A nanobody against bacterial ribosomal protein uL23

The target is uL23, a protein of the large subunit of the bacterial ribosome. The site is a largely hydrophobic surface where the end of a helix meets neighbouring strands and loops. The binder is a nanobody, and numbering runs sequentially along each chain.

The target sequence is MITKERLLKTILLPHFSEKATLALENNNTYVFKVSLYATKPVVKAAIEHLFNVTVDGVRIVRLKPKQRLFKGIKGKKKAIKKAYVKLQAGQTIDLAGISA

The starting nanobody is QVQLQESGGGLEQPGGSLRLSCATSGVGYHINTTGWYRQAPGKQRELVATFANNGDIEYADFVEGRFTISRDNAKNTVYLQMNGLRPEDTAVYYCHAKALPLRRFELYDYWGQGTQVTVSS

Here is the predicted structure of the unmutated complex.
């Protein structure tokens, strides 16, 4: 059973980028930075709990800092885990003001 | 800050009807759930109905099909249509919102000042 404490710690920040904007416009998909330990079921439950929306699907990607790719040298940036969260048609999340 | 403004309360006869309104205002919040609670003199505040952001609706058992909650997103207003009123429905009705400040991923409860509903023969 996913606890309330785990849900509250899973979603860290919304993620804004050109790709995130296209996902929203094209597929009603919102992108969030999430805990490195997040799983699809936990992300789904967290988004549904926090925003009271119905989640149709979750895709999770782990991105490593690009600078590691040049020489295998560890960068100071830590890994980023992002969740692509698709909502049921007609449902939205109000992200206005988050980046302000 | 989220602000809730109730209206539509008043005096009514048993079997009558009232429509309560709750307008929400404020910026920087995502509304998770809006709903109605009531508190009769000497009793604890109790849930009447909720309208979730995803469209799910819940009613307390005592509503027994007599009340209908609805939402007008264009006006940021949630309504409670109260039909078949009974003396035991007499209470102060509070609008409630569970909302999430956009700088934090935590849910907070917000309350209106309440509107009196009185049902007497």
């Amino acid at each position: 059973m996913i606890t309330k404490e785990r849900l509250l710690k899973t979603i860290l920040l919304p993620h804004f980028s050109e790709k995130a904007t296209l996902a929203l416009e094209n597929n009603n998909t919102y992108v969030f930075k999430v805990s490195l330990y997040a799983t699809k079921p936990v992300v789904k439950a967290a988004i549904e709990h926090l925003f009271n929306v119905t989640v149709d699907g979750v895709r999770i990607v782990r991105l490593k800092p690009k600078q590691r790719l040049f020489k295998g040298i560890k960068g100071k940036k830590k890994a980023i885990k992002k969740a692509y969260v698709k909502l049921q048609a007609g449902q939205t999340i109000d992200l206005a003001g988050i980046s302000a | 800050q989220v602000q809730l403004q109730e209206s539509g309360g008043g005096l009514e006869q048993p079997g009558g009807s009232l429509r309560l309104s709750c307008a929400t205002s404020g910026v920087g919040y995502h509304i998770n759930t809006t709903g109605w609670y009531r508190q009769a003199p000497g009793k604890q505040r109790e849930l009447v109905a909720t309208f979730a952001n995803n469209g799910d609706i819940e009613y307390a058992d005592f509503v027994e099909g007599r009340f209908t909650i609805s939402r007008d997103n264009a006006k940021n207003t949630v309504y409670l249509q109260m039909n078949g009123l009974r003396p035991e429905d007499t209470a102060v009705y509070y609008c409630h919102a569970k909302a999430l400040p956009l700088r934090r991923f935590e849910l907070y409860d917000y309350w209106g000042q309440g509107t009196q509903v009185t049902v007497s023969s």

Every structure and effect described here comes from computation, and none has been confirmed by experiment.

At the outset, the nanobody's CDR1 and CDR2 loops hydrogen-bond around target F51 and N52, at the end of the helix. CDR3 covers hydrophobic residues, among them target I11, P14, L50, F51 and I98. Each trial makes one or two swaps in the parent sequence, the best design so far. Swaps always refer to the nanobody.

The first trial pairs N54E in CDR2 with L107T in CDR3, and is predicted to weaken binding. In the parent, binder N54 hydrogen-bonds through its backbone to target N52 and Q91, while binder L107 rests against target H49 and L50. The variant cannot be placed reliably. Either the new charge or the reduced hydrophobic surface could be responsible, and neither swap is kept.

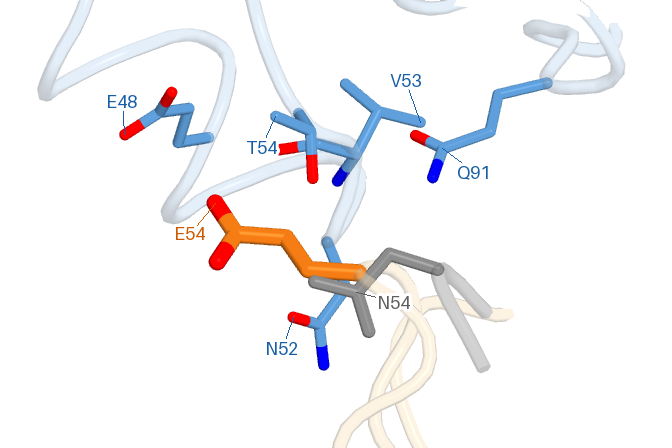
N54E overlaid on the parent's pose near target N52, V53 and Q91, with the old side chain gray, the new one orange and target residues blue. Only one of the repeated predictions is pictured each time, with dashes for its possible hydrogen bonds; only those that persist from model to model count as bonds in the text.

Next, L102I in CDR3 leaves predicted binding about the same. The leucine touches target G97 and I98, whereas isoleucine touches L95 of the same loop. One hydrophobic contact seems to substitute for another, and the parent stays.

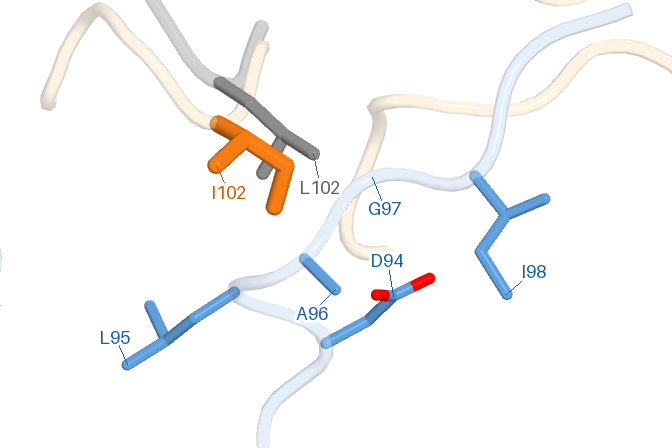
L102I beside target L95, G97 and I98.

With N32S in CDR1 and N53T in CDR2, the nanobody is less likely to bind, by the model. Binder N32 hydrogen-bonds to target N52 and to the backbone of H49 and L50, and binder N53 to the backbone of target F51. Shorter hydroxyl side chains may fail to span those distances, though the variant's position is too uncertain to tell. Both swaps are dropped.

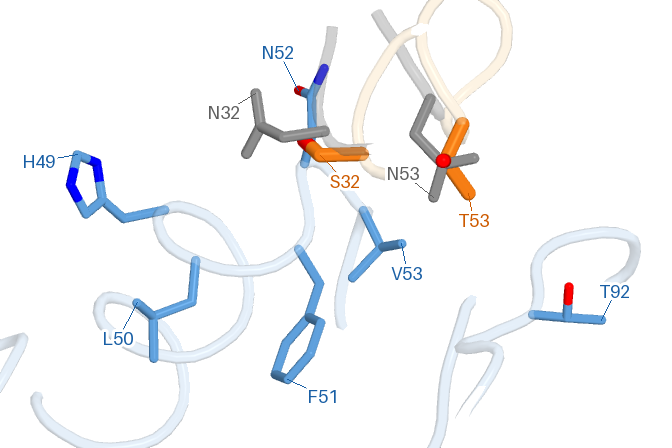
N32S and N53T with target H49, L50, F51 and N52.

H30L in CDR1, together with N54M, is predicted to impair binding. Binder H30 lies against target F51 and I93 and hydrogen-bonds to the backbone of F51 and D94. Leucine's side chain cannot make such bonds, while methionine replaces a polar residue beside target N52. No dependable complex emerges to separate the two effects, and the parent is retained.

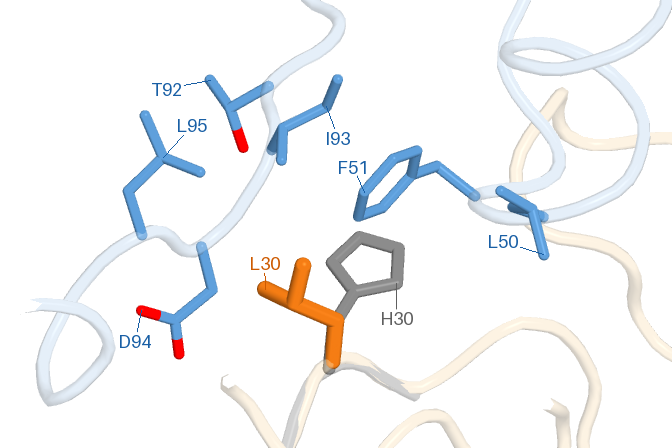
H30L overlaid on the parent's pose near target F51, I93 and D94.

The combination of N53H and L100V is predicted to strengthen binding. Binder H53 keeps the contact with target N52, but hydrogen-bonds to the backbone of T92 instead of F51. In CDR3, valine touches target L50 and F51 just as leucine did, while binder F105 loses contact with L50. The new bond may be better placed, or the smaller residue may fit more easily. Both swaps enter the parent sequence.

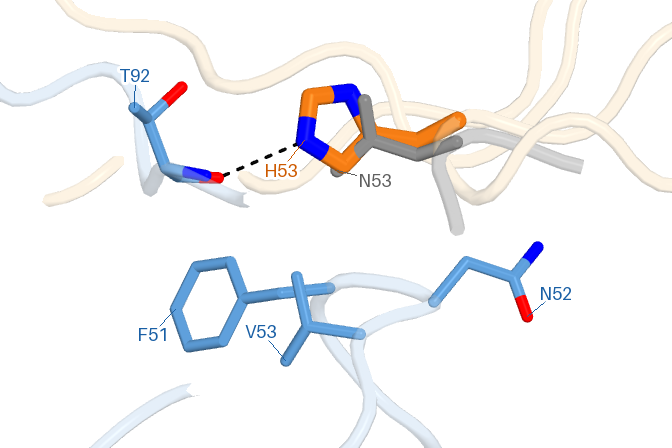
N53H with target F51, N52 and T92.

Two CDR1 swaps, G28L and T33K, are predicted to weaken binding. Where glycine only grazed target A96 and G97, binder L28 forms a backbone hydrogen bond with I98, and binder Y29 reaches target L95. However, lysine loses the threonine's hydrogen bond to target N52, binder H30 lets go of target I93 and D94, and binder L102 leaves target L95. The losses appear to outweigh the gains, and the pair is discarded.

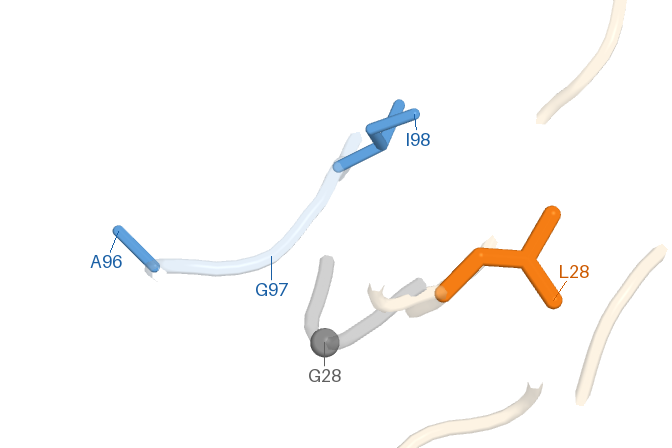
G28L beside target A96, G97 and I98.

After A52L in CDR2, the design is much less likely to bind, by the model. The binder's alanine just brushes the target's N52, and with leucine there is no credible placement. Probably there is little room for a larger side chain, so alanine stays.

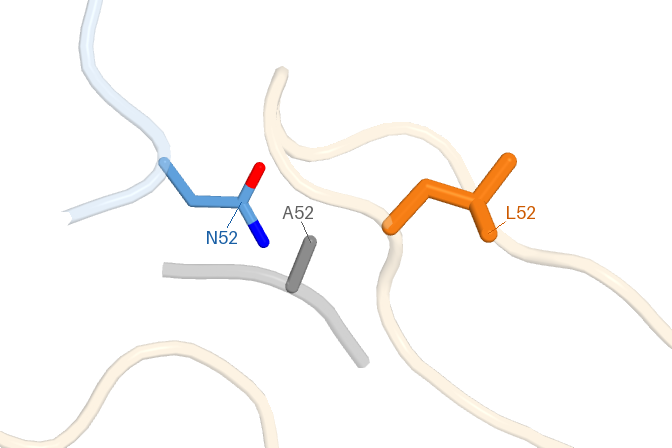
A52L overlaid on the parent's pose beside target N52.

T33L makes no appreciable difference to predicted binding. The threonine's hydrogen bond to target N52 gives way to a glancing contact, which suggests that this bond is dispensable. The parent is unchanged.

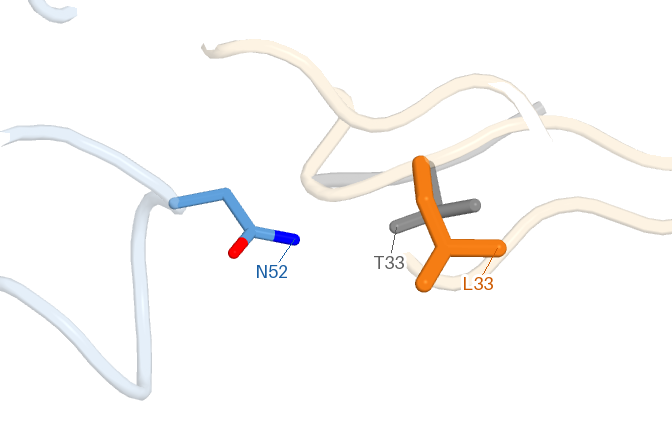
T33L beside target N52.

F105M, in CDR3, is predicted to improve binding. Phenylalanine sits against target I11, L12, L13, P14, F32 and F51, and methionine reaches all of these except F32. A flexible hydrophobic chain may settle into this patch more comfortably than a rigid ring, even while touching less of it. The swap is carried forward.

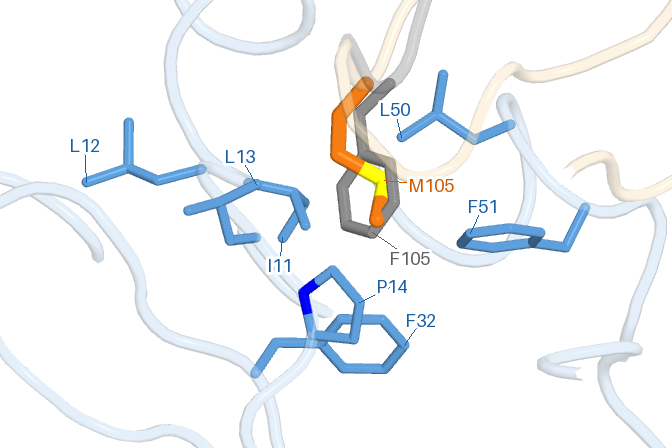
F105M among target I11, L12, L13, P14, F32 and F51.

With K98R and P101N, also in CDR3, the nanobody is more likely to bind, by the model. Neither position touches the target consistently, before or after. Nearby, binder L102 gains target F51 and binder R103 gains target I98, while binder M105 loses target L13. The effect is presumably indirect, perhaps a change in loop shape once proline's constraint is removed, but neither swap is tested alone. Both join the parent sequence.

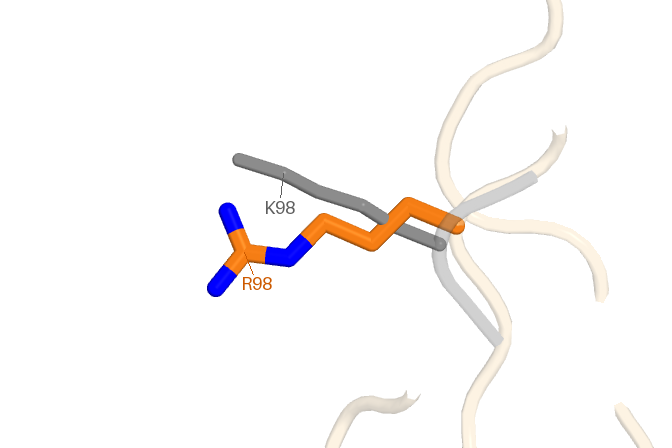
K98R, with no target residue close enough to be drawn.

Shortening a CDR3 side chain with L107V is predicted to impair binding. Leucine lies against target H49 and L50, whereas valine only skims L50. Binder M105 also loses target F32, although binder V27 picks up target G97. Valine seems too short to cover the helix, and leucine remains.

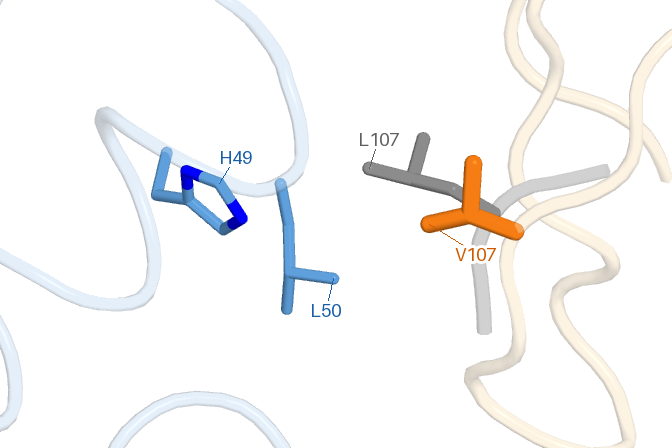
L107V beside target H49 and L50.

G28D with L102Y is predicted to weaken binding. Aspartate trades the glycine's backbone bond to target A96 for one to G97, and adds hydrogen bonds to S99. Tyrosine keeps the leucine's contacts with target F51, L95 and I98, reaches P14, and bonds to the backbone of D94. Meanwhile, binder R103 loses target I98 and binder M105 loses target P14. The added bonds may not repay that disturbance, and the pair is set aside.

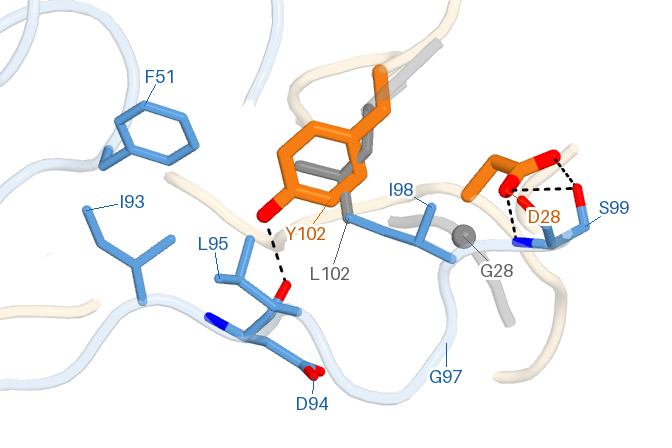
L102Y and G28D with target F51, D94, L95, G97, I98 and S99.

For L102R with L107G, the prediction is much weaker binding. The two leucines cover target F51, L95 and I98 on one side and H49 and L50 on the other. The variant has no trustworthy arrangement on the target, plausibly because one swap puts charge on a greasy surface and the other removes a side chain altogether. Neither is adopted.

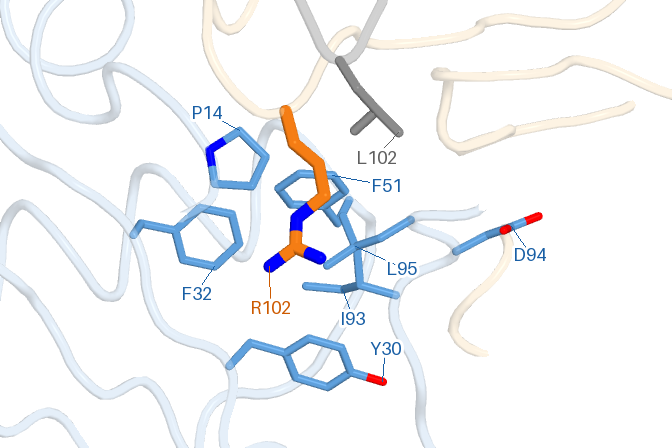
L102R overlaid on the parent's pose near target F51, I93, D94 and L95.

A52Y and L102A together are predicted to impair binding severely. Binder A52 now sits against target N52, and tyrosine may crowd it, as leucine seemed to. Alanine at 102 is probably too small to bridge target F51, L95 and I98. With the complex unresolved, these remain inferences, and the parent stands.

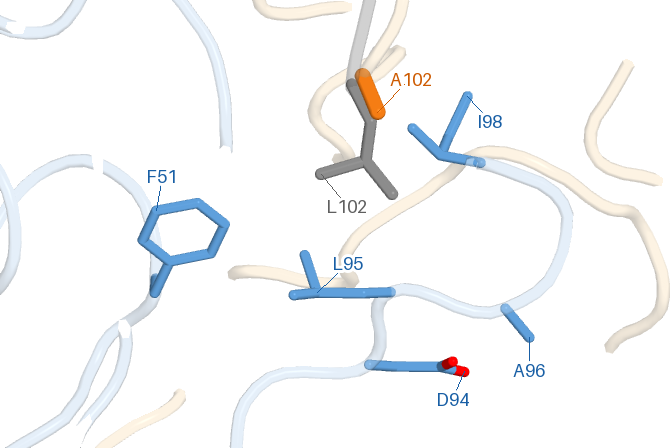
L102A overlaid on the parent's pose near target F51, L95 and I98.

N32D with H53N leaves the nanobody far less likely to bind, by the model, and no convincing complex forms. Aspartate has the shape of binder N32 but cannot donate side-chain hydrogen bonds to the backbone oxygens at the target's helix end. The other swap removes the histidine that bonds to target T92. Both may contribute, and both are rejected.

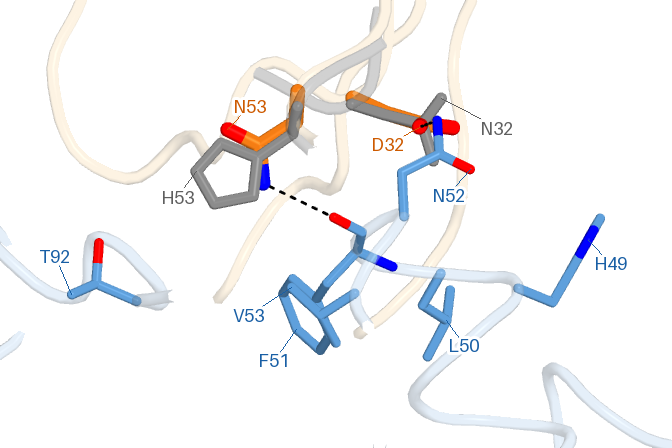
N32D and H53N with target H49, L50, N52 and T92.

L102N with L107E is predicted to weaken binding sharply. Asparagine still touches target L95 and I98 and bonds to the backbone of D94, but loses F51. Glutamate stays against target H49 and L50 and adds a hydrogen bond to H49. Binder H30 gains contact with target D94, and binder M105 loses target F32. Burying polar groups likely costs more than the new bonds return, so the leucines stay.

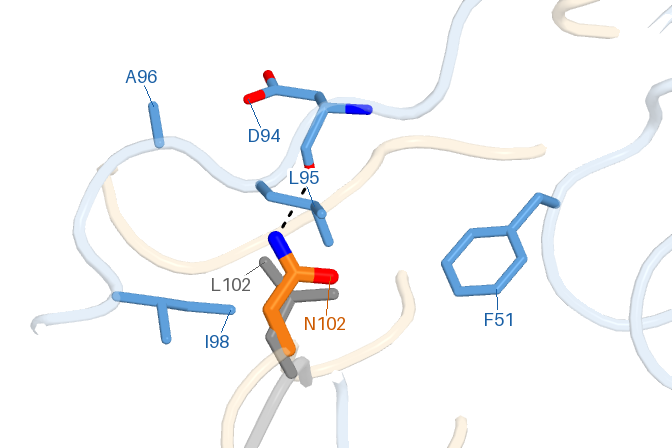
L102N near target F51, D94, L95 and I98.

H53N and M105F restore two starting residues, and are predicted to impair binding greatly. Binder N53 bonds to the backbone of target F51 again in place of T92, and phenylalanine adds target L12, L13 and L50 to the methionine's contacts. Yet binder G28 loses its bond to target A96, and binder R103 loses target I98. Broader contact at one position evidently need not help the whole interface. The parent keeps histidine and methionine.

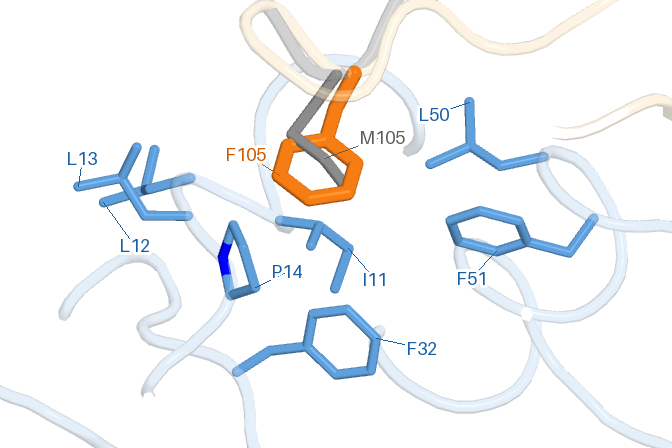
M105F among target I11, L12, L13, P14, F32, L50 and F51.

With N32M and H53S, the design is much less likely to bind, by the model. Methionine lacks the amide that ties binder N32 to the target's helix end, and serine is probably too short to reach target T92. The variant finds no settled position, so the cause is uncertain. The parent carries on.

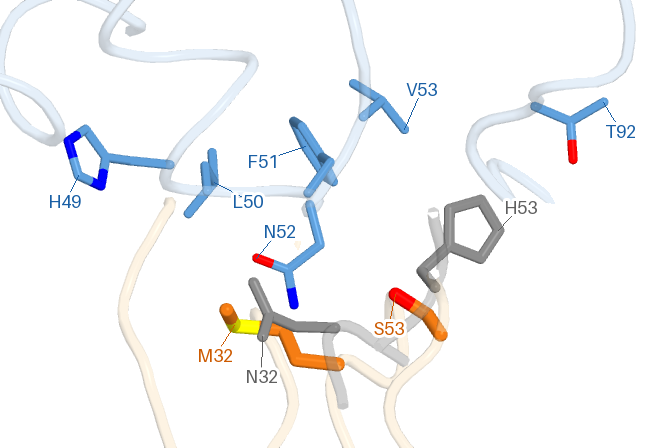
N32M and H53S with target H49, L50, N52 and T92.

Pairing H30N with V100F is predicted to weaken binding considerably. Binder N30 touches target F51 and D94 and keeps the bond to the D94 backbone, but loses the bond to F51 and the contact with I93. Phenylalanine touches target L50 and F51, as valine did. Binder G28 loses its bond to target A96, and binder M105 loses target P14 and F32, perhaps displaced by the ring. Neither swap is kept.

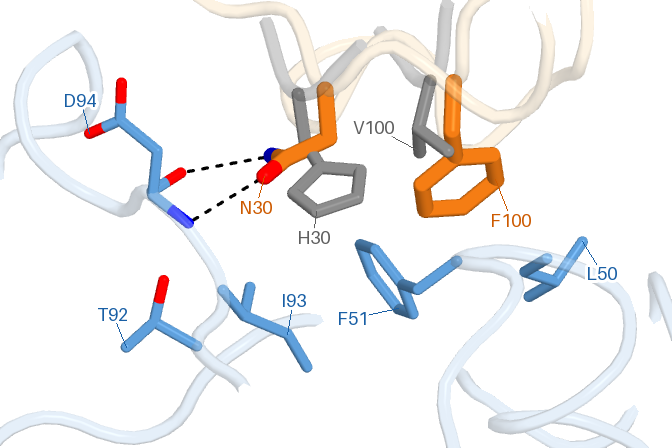
H30N and V100F with target L50, F51, I93 and D94.

The best design overall carries N53H, K98R, L100V, P101N and F105M. It is predicted to bind far more strongly than the start, and its interface is modelled with confidence.

Its sequence is QVQLQESGGGLEQPGGSLRLSCATSGVGYHINTTGWYRQAPGKQRELVATFAHNGDIEYADFVEGRFTISRDNAKNTVYLQMNGLRPEDTAVYYCHARAVNLRRMELYDYWGQGTQVTVSS

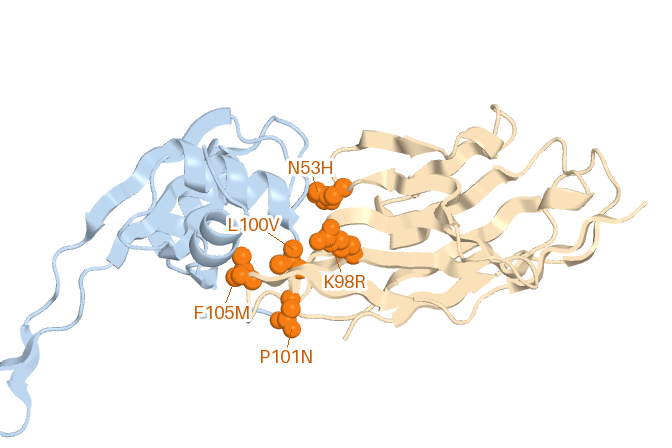
The final complex, with the target pale blue, the binder pale orange and side chains that differ from the start as orange spheres.

For this target, the predictions favor hydrogen bonds around the helix end with hydrophobic cover alongside. On the polar side, they favor binder H30 against target F51 and D94, binder N32 and N54 around target N52, and binder H53 reaching target T92, though these positions were changed only in pairs. Binder position 52 appears to need a small residue, while 33 tolerates threonine or leucine.

In CDR3, the predictions favor medium-sized hydrophobic side chains: valine at 100 against target L50 and F51, leucine at 102 against F51, L95 and I98, methionine at 105 against I11 and P14, and leucine at 107 against H49 and L50. Binder R98 and N101 seem to help indirectly, as a pair. The predictions argue against bulk at 52, shortening at 107, aromatic rings at these CDR3 contacts, and polar replacements for the two leucines, even when those bring new hydrogen bonds.